Biochemist: The target is a DUF2922 domain-containing protein from Mesoaciditogaceae, possibly just one domain of it: MKYLNLRWINSQDSSQRALRISDPKDGLTQDEVTAFMQKVVSTNLLQTSKNSMVDTVDSATIVDTTSTELFNLIQ

The starting binder is an antibody Fv, numbered sequentially along each chain: VH: QVQLQESGPGLVKPSETLSLTCTVSGGSISDSRYAWTWIRQSPGKGLEWIGHIFASGKANYNPSLKSRLTISIDTSKTQFSLKLSSVTAADTAIYYCVRMQGSGLTAIWGQGTMVTVSS VL: DIQMTQSPSSLSASVGDRVTITCQASQDIDEYLNWYQQKPGKAPKLLIYDASTLQTGVPSRFSGSGSGTDFTFTISSLQPEDIATYFCQHNDSSPRAFGGGTKVEIK

How does it sit?

Structural biologist: Every structure and outcome here is computed, with no measurements behind it. VL lies along the target's Ser14 to Ala18 strand, with acidic residues facing target Arg7, Arg17 and Lys50. VH reaches target Ile9, Gln12 and Ser14 through CDR-H2, and Arg7 and Asp58 through CDR-H3.

Biochemist: VH Gln101 rests against target Asp58, while VH Ser103 touches Arg7 and makes a backbone hydrogen bond to Asp58. How does binding shift, if at all, with Gln101Met and Ser103Glu?

Structural biologist: Predicted binding hardly shifts. Met101 lies against target Ser59, and Glu103 touches Arg7 without forming a salt bridge. The Asp58 bond goes, perhaps offset by the new packing. The starting design remains the incumbent.

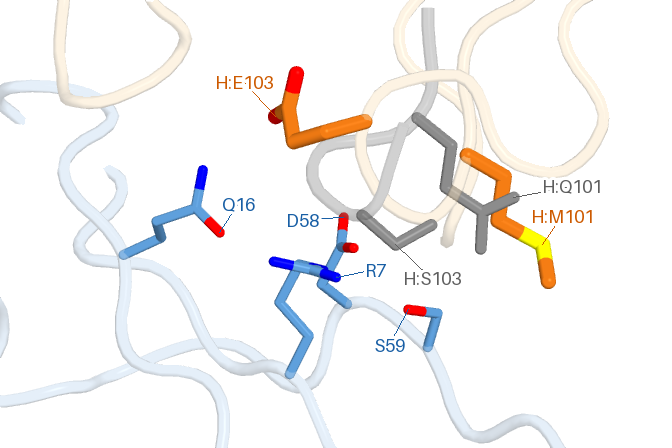
VH Gln101Met and Ser103Glu near target Arg7, Asp58 and Ser59, with old side chains gray, new ones orange and target residues blue. Throughout, dashed lines are the polar contacts of just the one model drawn; a bond that most other predictions lack is treated as absent in the text.

Biochemist: VL Thr53 hydrogen-bonds to target Tyr3. Is Thr53Ile good or bad news?

Structural biologist: Neutral news, as modelled, so the incumbent stays. Isoleucine lacks the hydroxyl and only grazes target Tyr3, Asn5 and Arg20, suggesting that bond is dispensable.

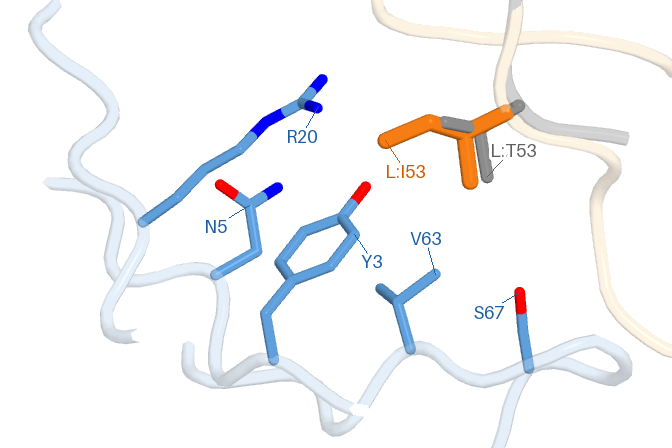
VL Thr53Ile near target Tyr3, Asn5 and Arg20.

Biochemist: VL Asp50 hydrogen-bonds to target Asn5 and forms a salt bridge with Arg7. Characterise the effect of Asp50Arg together with Thr53Ile.

Structural biologist: Unfavourable: predicted binding suffers, and the mutant has no reliable placement on the target. Since Thr53Ile alone is neutral, the likely cause is Arg50, which would put positive charge opposite target Arg7.

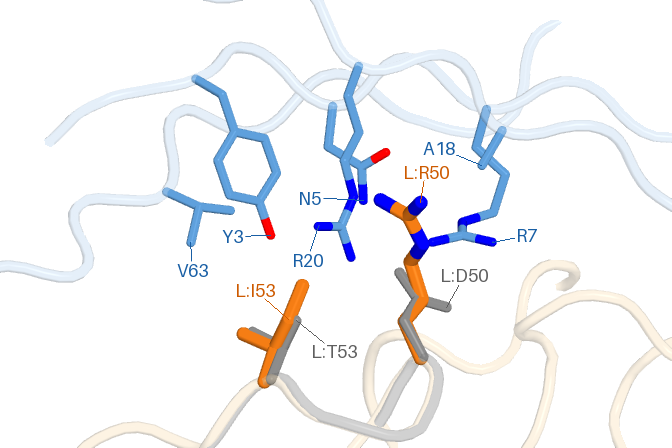
VL Asp50Arg and Thr53Ile, laid onto the earlier design's pose, near target Tyr3, Asn5 and Arg7.

Biochemist: VL Arg96 just brushes target Ser14 and Gln16. In which direction does Arg96Lys push binding?

Structural biologist: Nowhere much in the prediction, so arginine stays. Lys96 hydrogen-bonds to the target's Ser14 backbone, but one long, positive side chain seems to serve as well as the other.

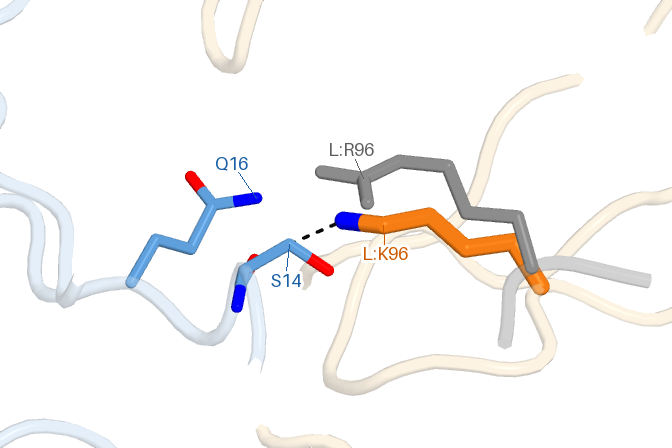
VL Arg96Lys beside target Ser14 and Gln16.

Biochemist: VL Ser94 pairs backbone to backbone with target Asp13 and hydrogen-bonds to Ser14. How does binding shift with Ser94Ala?

Structural biologist: It shifts sharply upward in the prediction, making this mutant the incumbent. Ala94 keeps the Asp13 pairing and loses the Ser14 bond, while VH Ser103 gains a backbone bond to target Gln16. A methyl may fit here more easily than a hydroxyl that must shed water, though the contacts don't explain so large a gain.

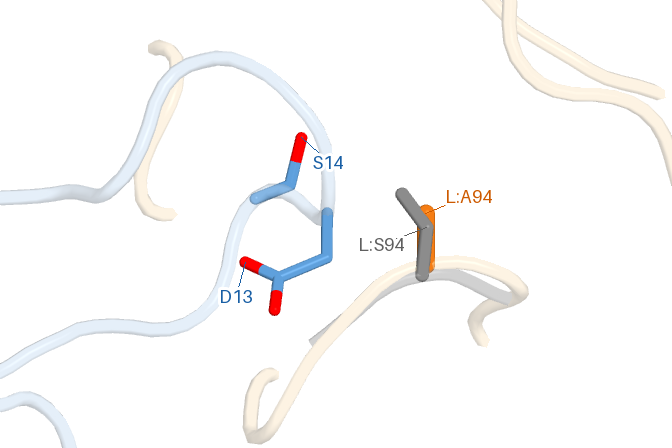
VL Ser94Ala beside target Asp13 and Ser14.

Biochemist: VH His52 hydrogen-bonds to target Ser14, and VH Gln101 now to the Asp58 backbone. What's the news on His52Arg with Gln101Asn?

Structural biologist: Bad news: predicted binding suffers. Arg52 bonds to target Ser14 and the Gln12 backbone, but Asn101 leaves Asp58 for Ile74. VH Asn60 loses its bond to Gln12, and VH Ser103 lets go of Arg7 and Gln16. The bulkier arginine may displace VH, though the swaps can't be separated. Both are dropped.

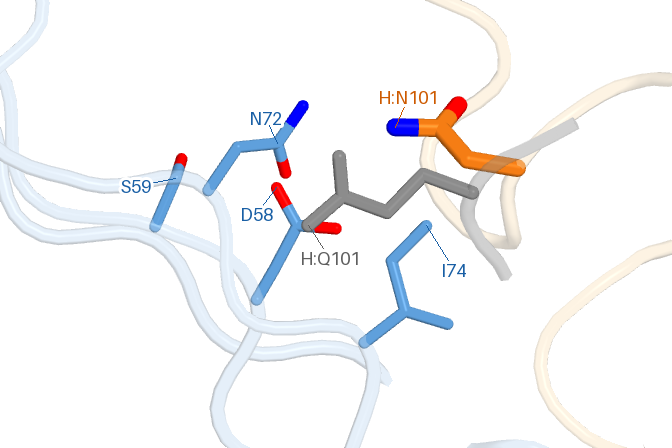
VH Gln101Asn with target Asp58, Ser59 and Ile74.

Biochemist: VL Asp92 hydrogen-bonds to target Ser49 and forms a salt bridge with Lys50. Characterise Asp92Glu combined with VH Gln101Asn, again replacing the glutamine bonded to Asp58.

Structural biologist: Favourable: predicted binding improves, and both swaps join Ala94 in the incumbent. Glu92 keeps both interactions and also nestles against Ser49 and Lys50, plausibly thanks to its extra methylene. Asn101 now touches and hydrogen-bonds to target Asp58, which also gains a bond from the VH Gly102 backbone. Neither swap can claim the credit alone.

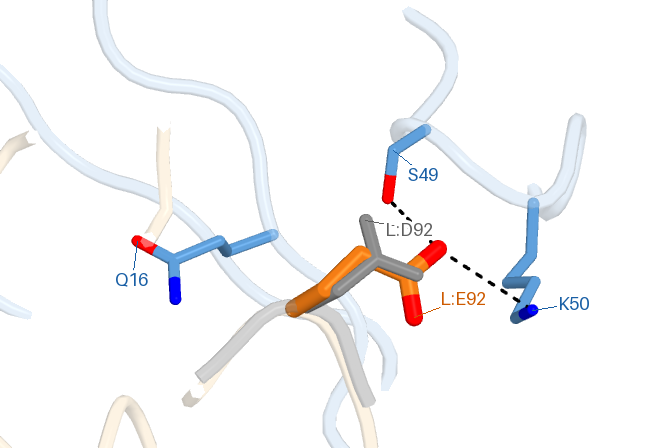
VL Asp92Glu beside target Ser49 and Lys50.

Biochemist: VL Asp30 forms a salt bridge with target Arg17. Which way does Asp30Asn push binding?

Structural biologist: Downward, by prediction, so aspartate stays. Asn30 merely skims target Ser49, the bridge is gone, and VL Glu92 stops leaning on Ser49. The two side chains are nearly the same size, which points to the lost charge.

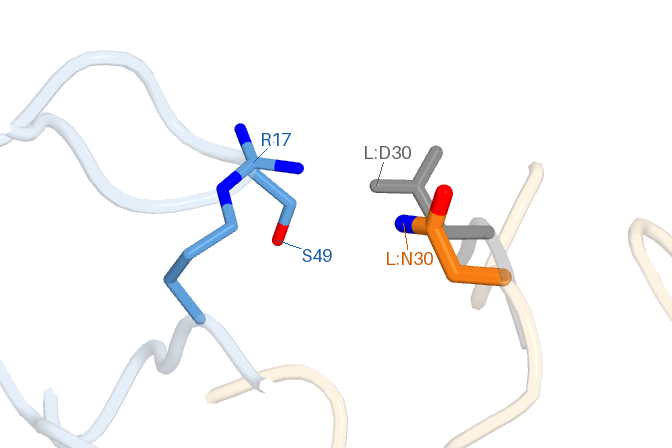
VL Asp30Asn near target Arg17 and Ser49.

Biochemist: VL Ser93 lies against target Ser15 and Lys50. How does binding shift with Ser93Tyr plus Asp30Tyr, at that Arg17 bridge?

Structural biologist: Predicted binding falls steeply. Tyr30 touches target Ser49 but gives up the bridge. Tyr93 keeps serine's neighbours, while VL Glu92 loses its close fit against Ser49 and Lys50. Lost charge and crowding by the rings may both contribute.

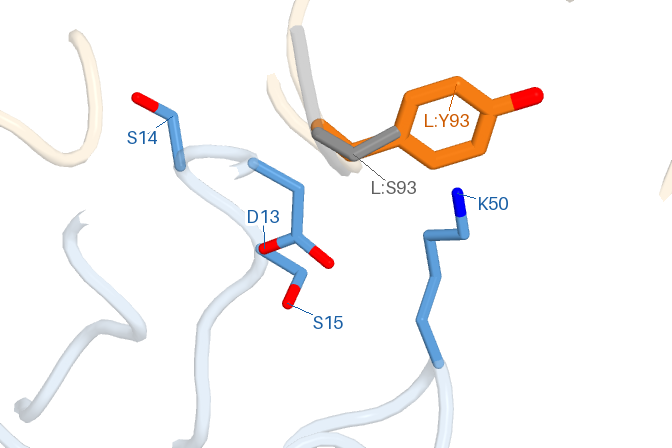
VL Ser93Tyr near target Ser15 and Lys50.

Biochemist: VL Tyr32 covers target Gln16 and hydrogen-bonds to the Ala18 backbone. Is Tyr32Ile, again with Ser93Tyr, good or bad news?

Structural biologist: Very bad news for predicted binding, and no trustworthy pose emerges. Isoleucine offers neither the flat ring nor the hydroxyl, which may matter, but Tyr93 could be responsible too.

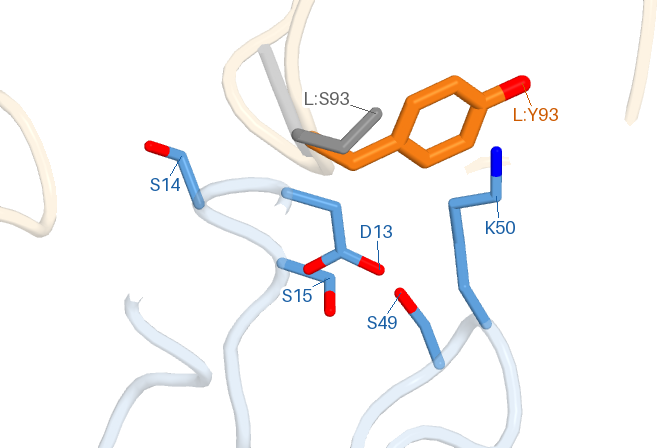
VL Ser93Tyr with target Ser15, Ser49 and Lys50.

Biochemist: VL Glu92 holds target Ser49 and Lys50, and Ser93 touches Ser15 and Lys50. Characterise Glu92Tyr with Ser93Gln.

Structural biologist: Strongly unfavourable in the prediction. Tyr92 touches target Ser49 and bonds to its backbone, and Gln93 adds a hydrogen bond to Lys50. However, the Lys50 salt bridge goes, as does the one from VL Asp30 to Arg17. Neutral contacts seem a poor substitute on this positive patch.

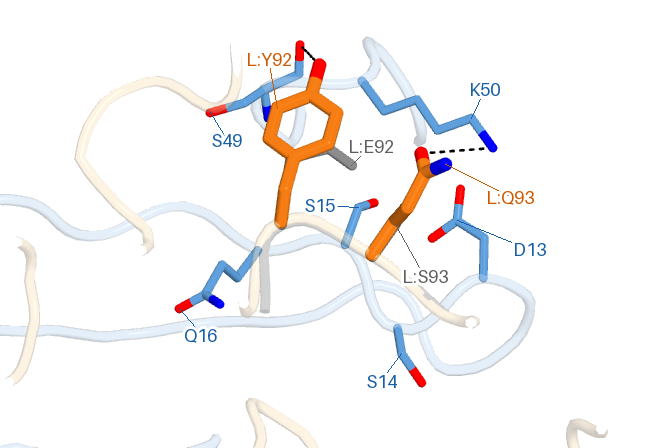
VL Glu92Tyr and Ser93Gln near target Ser15, Ser49 and Lys50.

Biochemist: In the incumbent, VL Thr53 hydrogen-bonds to target Arg20. Where does Thr53Val push binding?

Structural biologist: Predicted binding stays put, and so does the incumbent. Valine, threonine's nonpolar lookalike, makes only glancing contact with target Tyr3, Arg20 and Val63. As with isoleucine, the hydroxyl appears unnecessary.

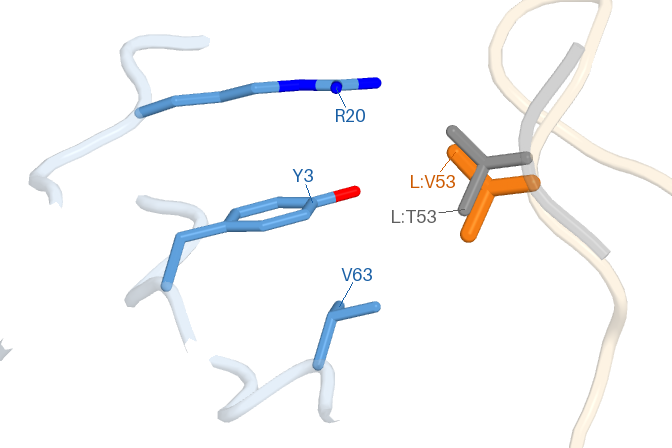
VL Thr53Val near target Tyr3, Arg20 and Val63.

Biochemist: VL Arg96 now bonds to the target's Ser14 backbone, and Ser93 still touches Ser15 and Lys50. How does binding shift with Ser93Gly and Arg96Gln?

Structural biologist: Far downward, as computed. Gly93 makes only faint contact, and Gln96 nothing lasting. VL Glu92 loses its Lys50 salt bridge, and a new one from VL Glu31 to target Arg20 doesn't rescue the mutant. Glycine may loosen the loop, or position 96 may need the charge and reach that arginine and lysine share.

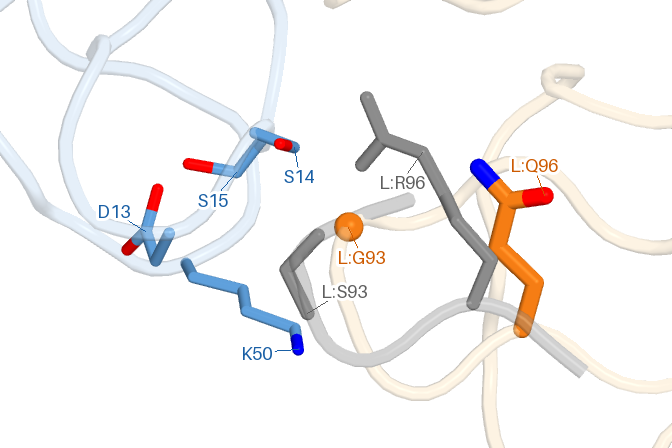
VL Ser93Gly and Arg96Gln near target Ser14, Ser15 and Lys50.

Biochemist: VH Asn101 bonds to target Asp58, and VL Glu92 to Ser49 and Lys50. What's the news on Asn101Ser with Glu92Tyr?

Structural biologist: Bad news: predicted binding drops heavily. Ser101 scarcely reaches Asp58, and the VH Gly102 bond to it disappears. Tyr92 lies against Ser49 and Lys50, yet the Lys50 and Arg17 salt bridges vanish again. That repetition implicates tyrosine, without clearing serine.

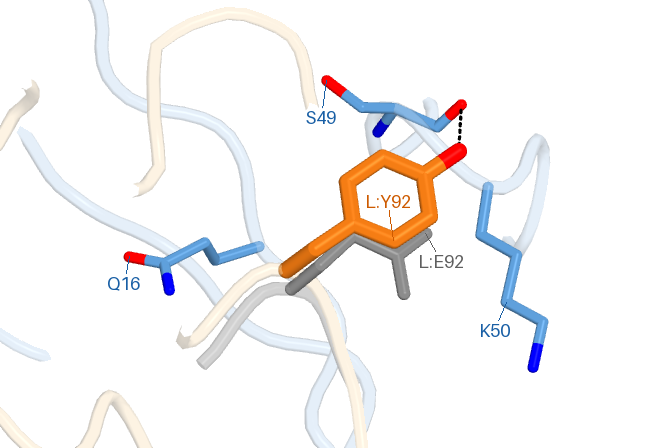
VL Glu92Tyr beside target Ser49 and Lys50.

Biochemist: VL Ala94 pairs with the target's Asp13 backbone. Characterise Ala94Asn together with Glu92Phe, at the Ser49 and Lys50 contact.

Structural biologist: Very unfavourable for predicted binding. Phe92 touches both target residues but cannot form a salt bridge. Asn94 keeps the backbone pairing and bonds to target Ser14, while VH His52 and Asn60 lose their bonds to Ser14 and Gln12. The missing acid is a likely cause, and asparagine may also disturb VH.

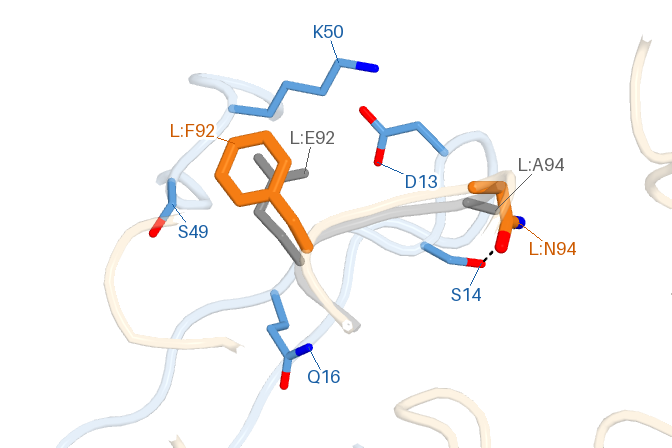
VL Glu92Phe and Ala94Asn near target Asp13, Ser14, Ser49 and Lys50.

Biochemist: Which design comes out best overall?

Structural biologist: The incumbent with VH Gln101Asn, VL Asp92Glu and VL Ser94Ala. It is predicted to bind far better than the start, with moderate confidence in the interface: VH: QVQLQESGPGLVKPSETLSLTCTVSGGSISDSRYAWTWIRQSPGKGLEWIGHIFASGKANYNPSLKSRLTISIDTSKTQFSLKLSSVTAADTAIYYCVRMNGSGLTAIWGQGTMVTVSS VL: DIQMTQSPSSLSASVGDRVTITCQASQDIDEYLNWYQQKPGKAPKLLIYDASTLQTGVPSRFSGSGSGTDFTFTISSLQPEDIATYFCQHNESAPRAFGGGTKVEIK

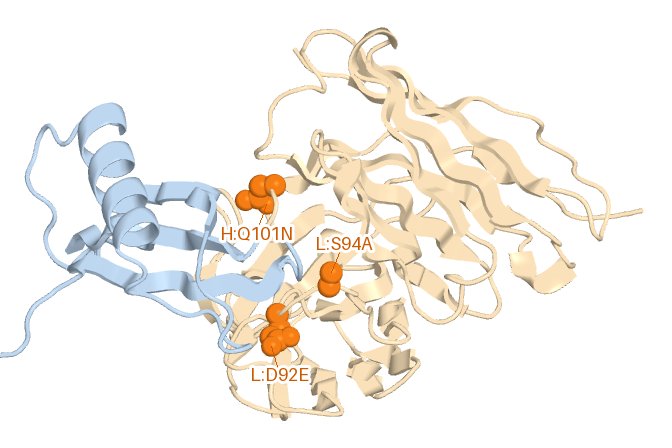
The final complex, with the target pale blue, the binder pale orange and side chains that differ from the start as orange spheres.

Biochemist: So what does this target want from a binder?

Structural biologist: The predictions favor acids facing its positive residues: VL Asp30 at Arg17, VL Asp50 at Arg7 and VL Glu92 at Lys50. They favor alanine over serine at VL 94, where the backbone pairs with target Asp13, and accept arginine or lysine at VL 96. VL 53 tolerates threonine, valine or isoleucine.

On evidence from paired swaps only, the predictions favor keeping VL Tyr32 over target Gln16, a small serine at VL 93, VH His52 at Ser14 and the amide of VH Asn101 at Asp58. They argue against neutralising or reversing those acids, against aromatic rings at VL 92 or 93, and against assuming that an extra hydrogen bond will improve predicted binding.